Designing a minibinder against an MGMT family protein

The starting design is a helical minibinder of 90 residues, and its target is an MGMT family protein from Actinomycetes, possibly a single domain of it. Nothing here has been measured: all structures and effects on binding are a model's predictions.

Target sequence: MDDLTEQVLGIVASIPAGRVMTYGGLAREVDTGARTVGRILHGGGHDIPWWRVVNADGRPYSGAADRARIKFLNESTPLLSDDPDVRVDLAQARWAPAETTASTEPVQPQQDH

Starting design: SDAEYYRRMPLRELLDMIEEMLEEAAILEFSESLEEILSYFSRLREALLEAARRAGPEERRRWRRLLRRFPREREKLLREFAERERRRRQ

Here is the predicted structure of the unmutated complex.
Amino acid sequence: MDDLTEQVLGIVASIPAGRVMTYGGLAREVDTGARTVGRILHGGGHDIPWWRVVNADGRPYSGAADRARIKFLNESTPLLSDDPDVRVDLAQARWAPAETTASTEPVQPQQDH
Amino acid sequence: SDAEYYRRMPLRELLDMIEEMLEEAAILEFSESLEEILSYFSRLREALLEAARRAGPEERRRWRRLLRRFPREREKLLREFAERERRRRQ
Repeated sequence: MDDLTEQVLGIVASIPAGRVMTYGGLAREVDTGARTVGRILHGGGHDIPWWRVVNADGRPYSGAADRARIKFLNESTPLLSDDPDVRVDLAQARWAPAETTASTEPVQPQQDH
Repeated sequence: SDAEYYRRMPLRELLDMIEEMLEEAAILEFSESLEEILSYFSRLREALLEAARRAGPEERRRWRRLLRRFPREREKLLREFAERERRRRQ
């Protein structure tokens, strides 16, 4: 397994339940293109939370939308639609790895941790 | 509906989404469904039309740039799909 694949899968595995990334956002995190990310996520049987990667308009991969809907409901992912067309509310659910490090409280006004 | 969703977005965010969808269109290379490709670009077209209704002087240049990319990406993905269908027959 090459290094880029490991990076992509590692980031996806780190997405918290109830949160999502877009394919474009994931591609930018690893400095690659959306085509490569799609190949990695859809080209192999990886045991990762694949449903947590959606299109920029909040829709999951269309080939597995019904399965993704179940996952979103189980994880309380914010949704804009709960009728036949599932769409994630990206304004509430969008996540990036920087959030885990950028959630510092203003406990120390000085920059040293 | 998509139209209602786009109308409720701030214009800057709508343009950001359009641009990101254009960048992500390459993922459609893995689609086995012509309908999926057409639906994707139909949604993107609707977003571009909504942005056109709201774009003022500040947004017009960006909007035109995105508008020009739309048919290029659509044609590319449809051509790639047709090529995959020909190869699948082997």

The binder lays its second helix across a site rich in arginine. From that helix, Glu24 hydrogen bonds to the backbone of target Tyr23, Gly24 and Ala56, while Met17, Met21, Ile27 and Phe30 rest against the target's surface. Glu20, Glu23 and Glu29 pair with target arginines. Around this center, helix 1 reaches target Leu80 and Arg87, helix 3 faces the loop bearing target Asp57, Arg59 and Ser62, and helix 4 approaches target Arg35.

Each mutant is made from, and compared with, the incumbent, meaning the best design so far. Residues belong to the binder unless marked as the target's.

1. The first mutant changes aspartate 2 to serine in helix 1, where Asp2 forms salt bridges with target Arg59 and Arg87. It is predicted to engage the target about as strongly as the starting design, which remains the incumbent. Ser2 only grazes those arginines, and Tyr5 loses contact with target Arg87. Salt bridges so near a chain end probably contribute little, since water competes for exposed charges.

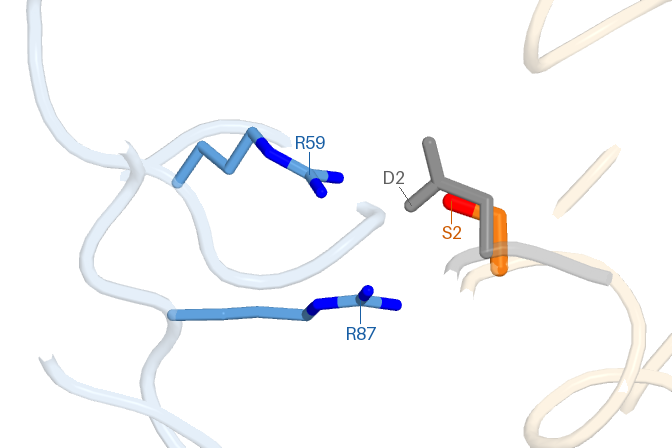
Aspartate 2 to serine beside target Arg59 and Arg87, with the old side chain gray, the new one orange and target residues blue. Throughout, dashed lines are the polar contacts of just the one model drawn; the text goes by what most predictions agree on, which may be fewer bonds.

2. Two substitutions come together: alanine 26 to proline in helix 2, and glutamate 32 to proline in the following loop. Ala26 rests against target Arg35, while Glu32 has no lasting target contact. Predicted binding improves, and this mutant becomes the incumbent. Pro26 still meets target Arg35, and Pro32 settles against target Ser62 and Gly63, although Glu29 loses its packing against target Arg35. Proline restricts the backbone and offers a nonpolar ring, so rigidity or the added contact may help, but neither substitution can be credited alone.

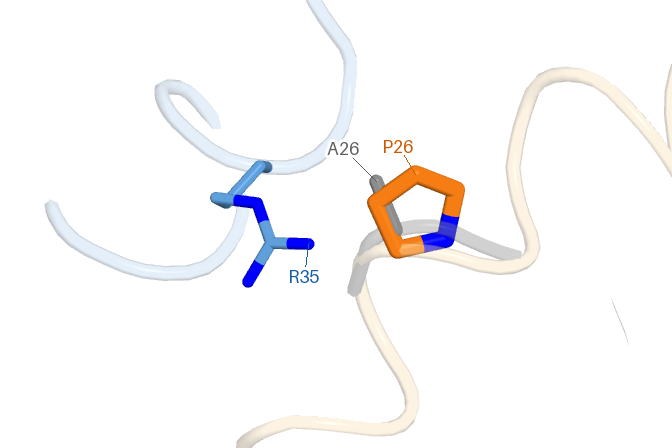
Alanine 26 to proline, with target Arg35.

3. This mutant combines aspartate 2 to asparagine with glutamate 23 to arginine. In the incumbent, Asp2 pairs with target Arg59 and Arg87, and Glu23 in helix 2 only brushes target Arg28 and Ala34. In the model, the mutant performs far worse and is dropped. Asn2 hydrogen bonds to the same arginines and Arg23 remains marginal, but Glu20 loses its contact with target Gly24 and its hydrogen bond to the backbone of target Gly25. Since position 2 tolerates serine, suspicion falls on the new positive charge near target Arg28, though that substitution is not isolated.

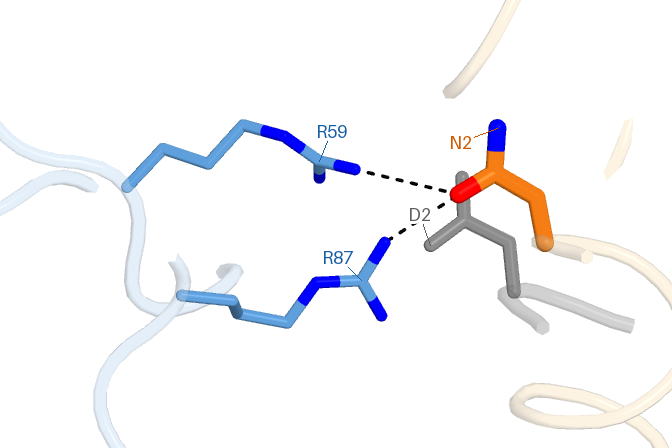
Aspartate 2 to asparagine, with target Arg59 and Arg87.

4. Glutamate 29 to lysine reverses a charge in helix 2 that forms a salt bridge with target Arg35. The calculation suggests poorer binding, so Glu29 stays. Lys29 lies against target Arg35, positive beside positive. Also lost are the salt bridge from Glu80 to that arginine, the backbone hydrogen bond from Phe30 to target Tyr61, and the contact of Pro32 with target Gly63. Repulsion plausibly unsettles the whole neighborhood.

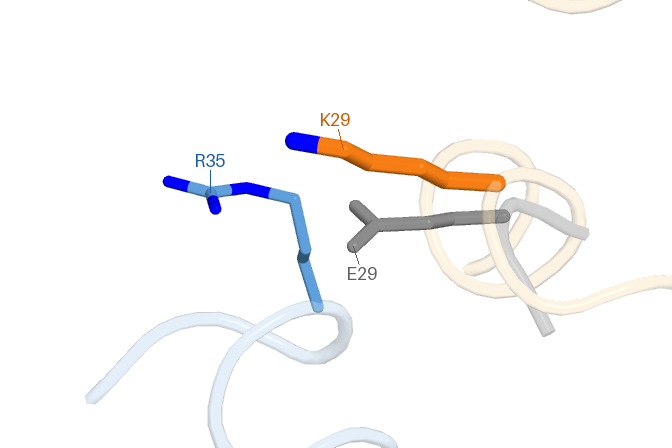
Glutamate 29 to lysine, with target Arg35.

5. Arginine 43 to glutamate reverses a charge in helix 3. Arg43 forms a salt bridge with target Asp57 and lies along target Arg59 despite their like charges. The mutant is predicted to engage the target far less strongly than the incumbent and is discarded. The model cannot place it reliably, so there are no new contacts to read. A likely cause is that an acid now faces target Asp57, turning attraction into repulsion.

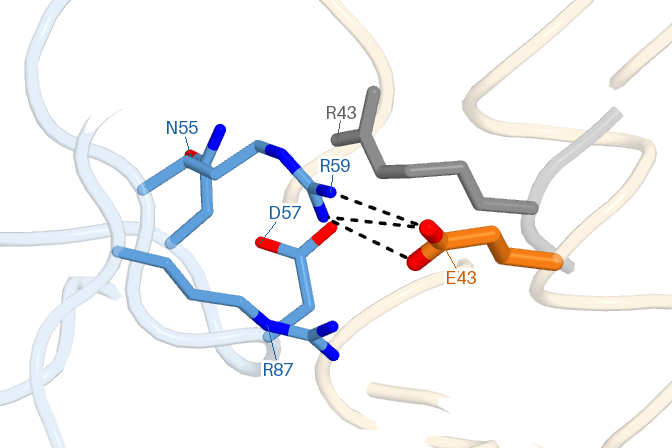
Arginine 43 to glutamate, with target Asn55, Asp57, Arg59 and Arg87.

6. Next come isoleucine 27 to phenylalanine in helix 2 and glutamate 36 to asparagine in helix 3. Ile27 sits against target Tyr23 and Ala34, and Glu36 against target Ser62. Computed binding worsens sharply, and neither is kept. Phe27 touches target Tyr23, Gly38, His42 and Tyr61, and Asn36 hydrogen bonds to target Ser62. Glu24 gains contact with target Ala34, while Pro32 leaves target Gly63. These contacts do not explain so large a loss. The ring may be too bulky, or the charge at position 36 may matter.

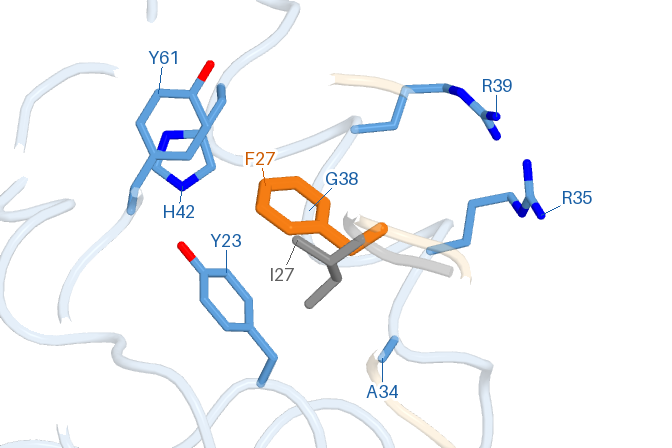
Isoleucine 27 to phenylalanine, among target residues including Tyr23, Ala34, Gly38, His42 and Tyr61.

7. Glutamate 20 to methionine alters helix 2. Glu20 forms salt bridges with target Arg28 and Arg94, hydrogen bonds to target Thr22 and the backbone of target Gly25, and touches target Thr22, Gly24 and Ala56. The mutant is predicted to perform on par with the incumbent, which stands. Met20 retains only the packing against target Gly24 and Ala56. Perhaps the polar bonds of glutamate do little more than repay the cost of taking its charge out of water.

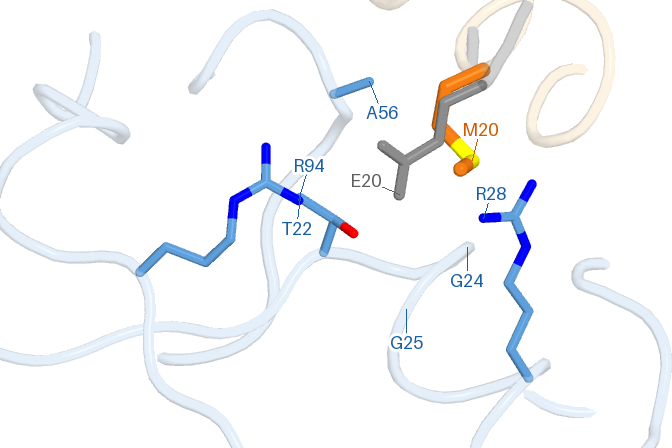
Glutamate 20 to methionine, with target Thr22, Gly24, Gly25, Arg28, Ala56 and Arg94.

8. This mutant pairs methionine 17 to leucine with glutamate 20 to tyrosine. Met17 rests on target Ala56 and Asp57, and Glu20, a helical turn away, makes the network just described. Modelling suggests far poorer binding, and both are dropped. No dependable bound arrangement emerges. Because methionine is tolerated at position 20, loss of charge alone is an unlikely cause. The large tyrosine ring, the branched leucine, or both may fit badly.

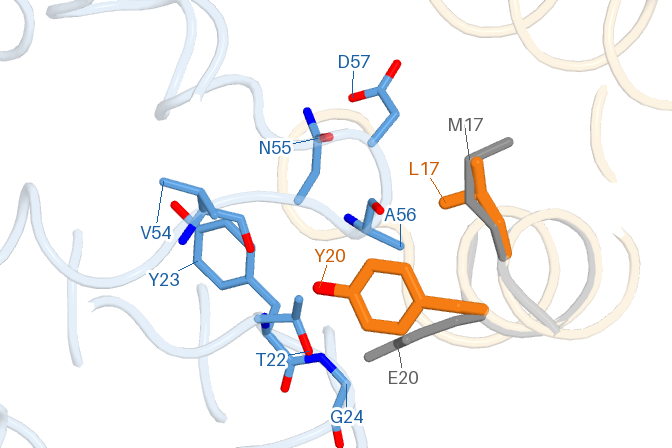
Glutamate 20 to tyrosine and methionine 17 to leucine, laid onto the incumbent's pose, with target residues including Thr22, Gly24, Ala56 and Asp57.

9. Aspartate 2 to serine returns, now with phenylalanine 30 to alanine. Asp2 pairs with target Arg59 and Arg87. Phe30, at the end of helix 2, covers target Gly38 and Arg39 and makes a backbone hydrogen bond to target Tyr61. Predicted binding worsens greatly, so the incumbent stays. Ser2 skims target Arg87, and Ala30 holds no stable contact. Pro26 and Glu29 lose their interactions with target Arg35, and Pro32 leaves target Gly63, though Glu29 now touches target Tyr61. As Ser2 alone is about neutral, the missing ring is the probable cause: glycine leaves an open patch on a helix that a large flat side chain can cover.

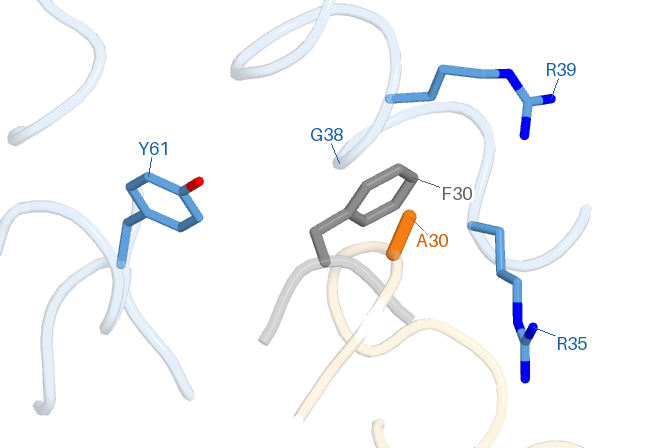
Phenylalanine 30 to alanine, with target Arg35, Gly38, Arg39 and Tyr61.

10. Helix 3 takes two substitutions, glutamate 36 to lysine and arginine 43 to methionine. Glu36 touches target Ser62, while Arg43 pairs with target Asp57 and leans on target Arg59. In the model, this mutant performs far worse than the incumbent and is set aside. Its position on the target is uncertain. Methionine cannot form the salt bridge, and lysine brings positive charge toward an already positive site, so either could be responsible.

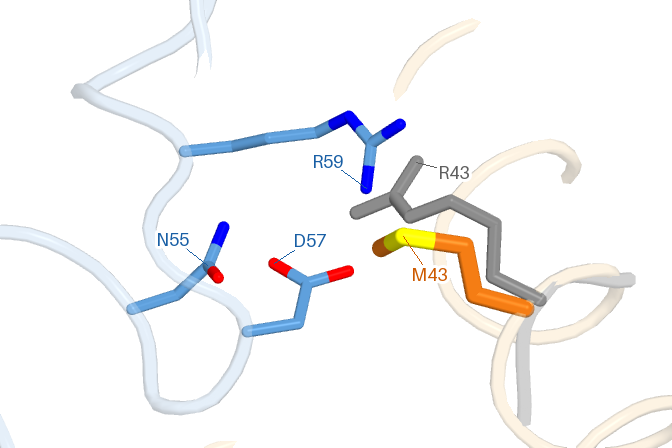
Arginine 43 to methionine, laid onto the incumbent's pose, with target Asn55, Asp57 and Arg59.

11. Arginine 43 to lysine keeps the charge of the residue that meets target Asp57 and Arg59. The calculation suggests poorer binding, and Arg43 is retained. Lys43 still lies against the like-charged target Arg59 but makes no salt bridge with target Asp57. Glu36 loses contact with target Ser62, while Glu29 gains packing against target Arg35. Charge alone seems insufficient here: the reach and broad guanidinium group of arginine probably matter too.

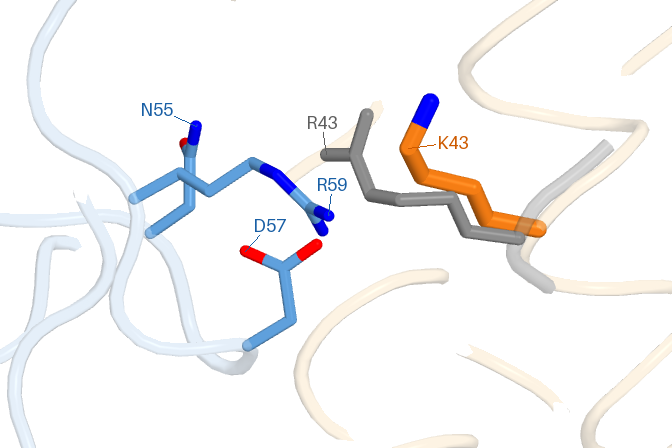
Arginine 43 to lysine, with target Asn55, Asp57 and Arg59.

12. Serine 31 to alanine, in the loop after helix 2, accompanies arginine 62 to glutamate in helix 4. Ser31 lightly brushes target Ser62, and the binder's Arg62 makes no regular target contact. Modelling suggests better binding, and both substitutions enter the incumbent. Neither new residue holds on to the target, but Ile27 shifts from target Ala34 to target Gly38, and Phe30 gains target His42. Direct contacts offer no explanation. A subtly reseated loop or a more negative overall charge could help, and the two cannot be separated.

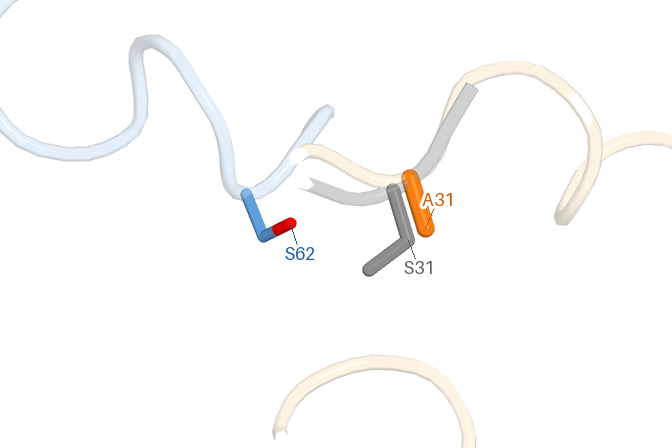
Serine 31 to alanine, with target Ser62.

13. Glutamate 36 to aspartate shortens the helix 3 side chain that touches target Ser62. The mutant is predicted to engage the target more strongly than the incumbent and replaces it. Asp36 still touches target Ser62, and Phe30 loses its recent contact with target His42, so the contacts do not account for the gain. Possibly the shorter acid supplies the same charge with less flexibility to lose on binding.

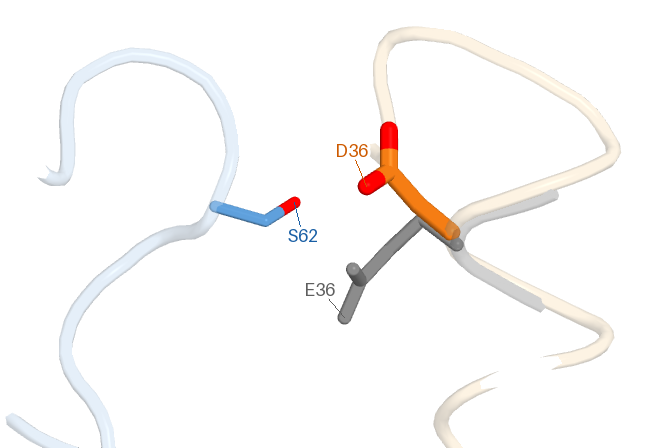
Glutamate 36 to aspartate, with target Ser62.

14. Proline 26 to glutamate replaces the ring resting against target Arg35. Predicted binding holds about level, and Pro26 stays. Glu26 touches target Ala34 and Arg35 and forms a salt bridge with the latter, while Glu24 loses packing against target Gly24. The new ion pair may add little because Glu29 and Glu80 already lie near that arginine.

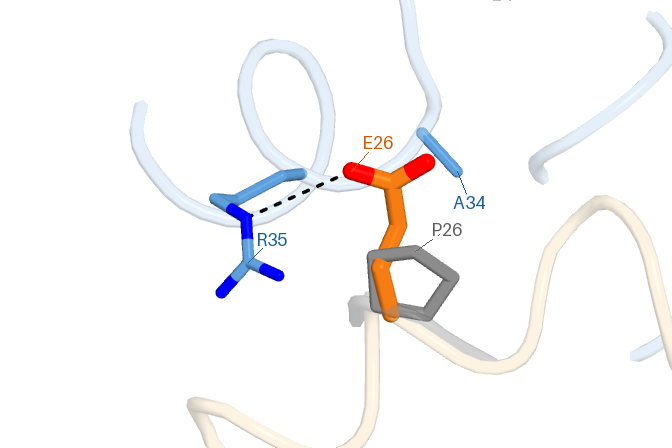
Proline 26 to glutamate, with target Ala34 and Arg35.

15. This mutant joins tyrosine 5 to leucine in helix 1 with glutamate 80 to arginine in helix 4. Tyr5 lies against target Leu80 and Arg87, and the binder's Glu80 pairs with target Arg35. The mutant is computed to perform worse than the incumbent and is not kept. Leu5 touches only target Arg87, and Arg80 puts positive charge near target Arg35. Among other shifts, Met17 leaves target Ala56, Glu20 loses its bond to target Gly25, and Tyr40 meets target Asn55. Repulsion at target Arg35 would echo mutant 4, although Leu5 may share the blame.

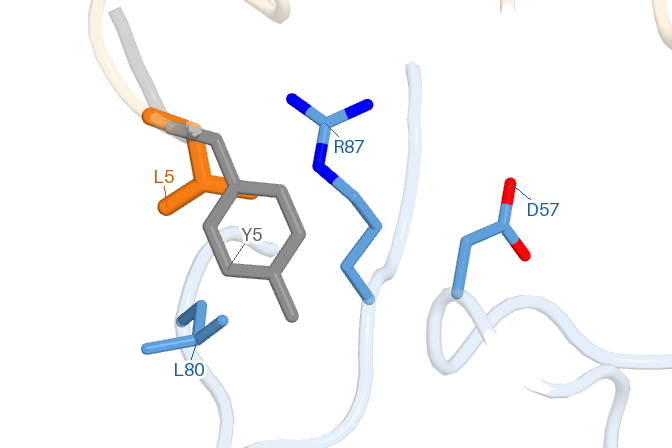
Tyrosine 5 to leucine, with target Asp57, Leu80 and Arg87.

16. Helix 2 receives glutamate 20 to histidine and phenylalanine 30 to aspartate. Glu20 bonds to target Thr22, Gly25, Arg28 and Arg94, while Phe30 covers target Gly38 and Arg39. The calculation suggests far poorer binding, and the incumbent stands. The model finds no convincing placement. Loss of the aromatic ring would agree with mutant 9, but a histidine ring at position 20 may also fit poorly.

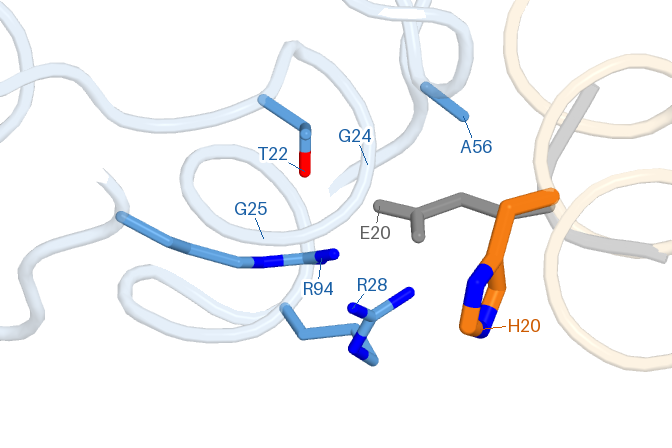
Glutamate 20 to histidine, laid onto the incumbent's pose, with target Thr22, Gly24, Gly25, Arg28, Ala56 and Arg94.

17. Tyrosine 5 to glutamate replaces the ring lying against target Leu80 and Arg87. The mutant is expected to engage the target about as strongly as the incumbent, so Tyr5 remains. Glu5 gives up the packing and forms a salt bridge with target Arg87. Either the trade is even, or this peripheral position contributes little.

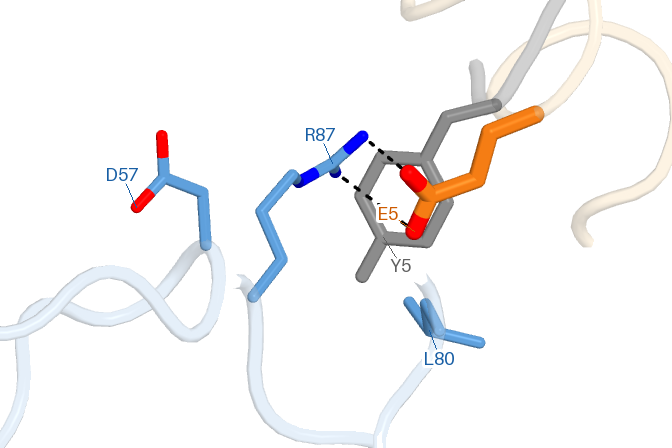
Tyrosine 5 to glutamate, with target Asp57, Leu80 and Arg87.

The best design overall is mutant 13. It carries alanine 26 to proline, serine 31 to alanine, glutamate 32 to proline, glutamate 36 to aspartate and arginine 62 to glutamate. It is predicted to bind far better than the starting design, and its interface is modelled with confidence.

Final design: SDAEYYRRMPLRELLDMIEEMLEEAPILEFAPSLEDILSYFSRLREALLEAARRAGPEERREWRRLLRRFPREREKLLREFAERERRRRQ

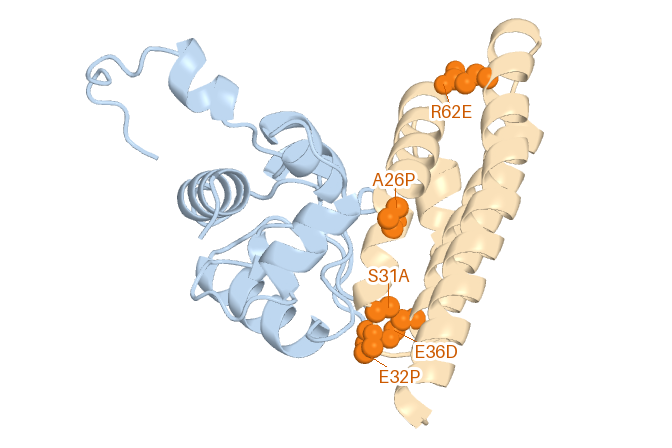
The final complex, with the target pale blue, the binder pale orange and side chains that differ from the start as orange spheres.

Against this target, the predictions favor two apparent anchors: arginine at position 43 to reach target Asp57, where even lysine falls short, and phenylalanine at position 30 over target Gly38 and Arg39. They favor an acid at position 29, and probably at 80, beside target Arg35, and aspartate over glutamate at 36. Pro26 with Pro32, and Ala31 with Glu62, are favored as pairs, though glutamate serves about as well at 26. Glu24 hydrogen bonds to the target's backbone in both the starting and final designs, but its importance is untested.

There is room for serine at position 2, glutamate at 5 and methionine at 20. The predictions argue against new positive charge near target Arg35 and against replacing Arg43. On the weaker evidence of paired substitutions, they also discourage positive charge at 23 or 36, rings at 20 or 27, and small or acidic side chains at 30.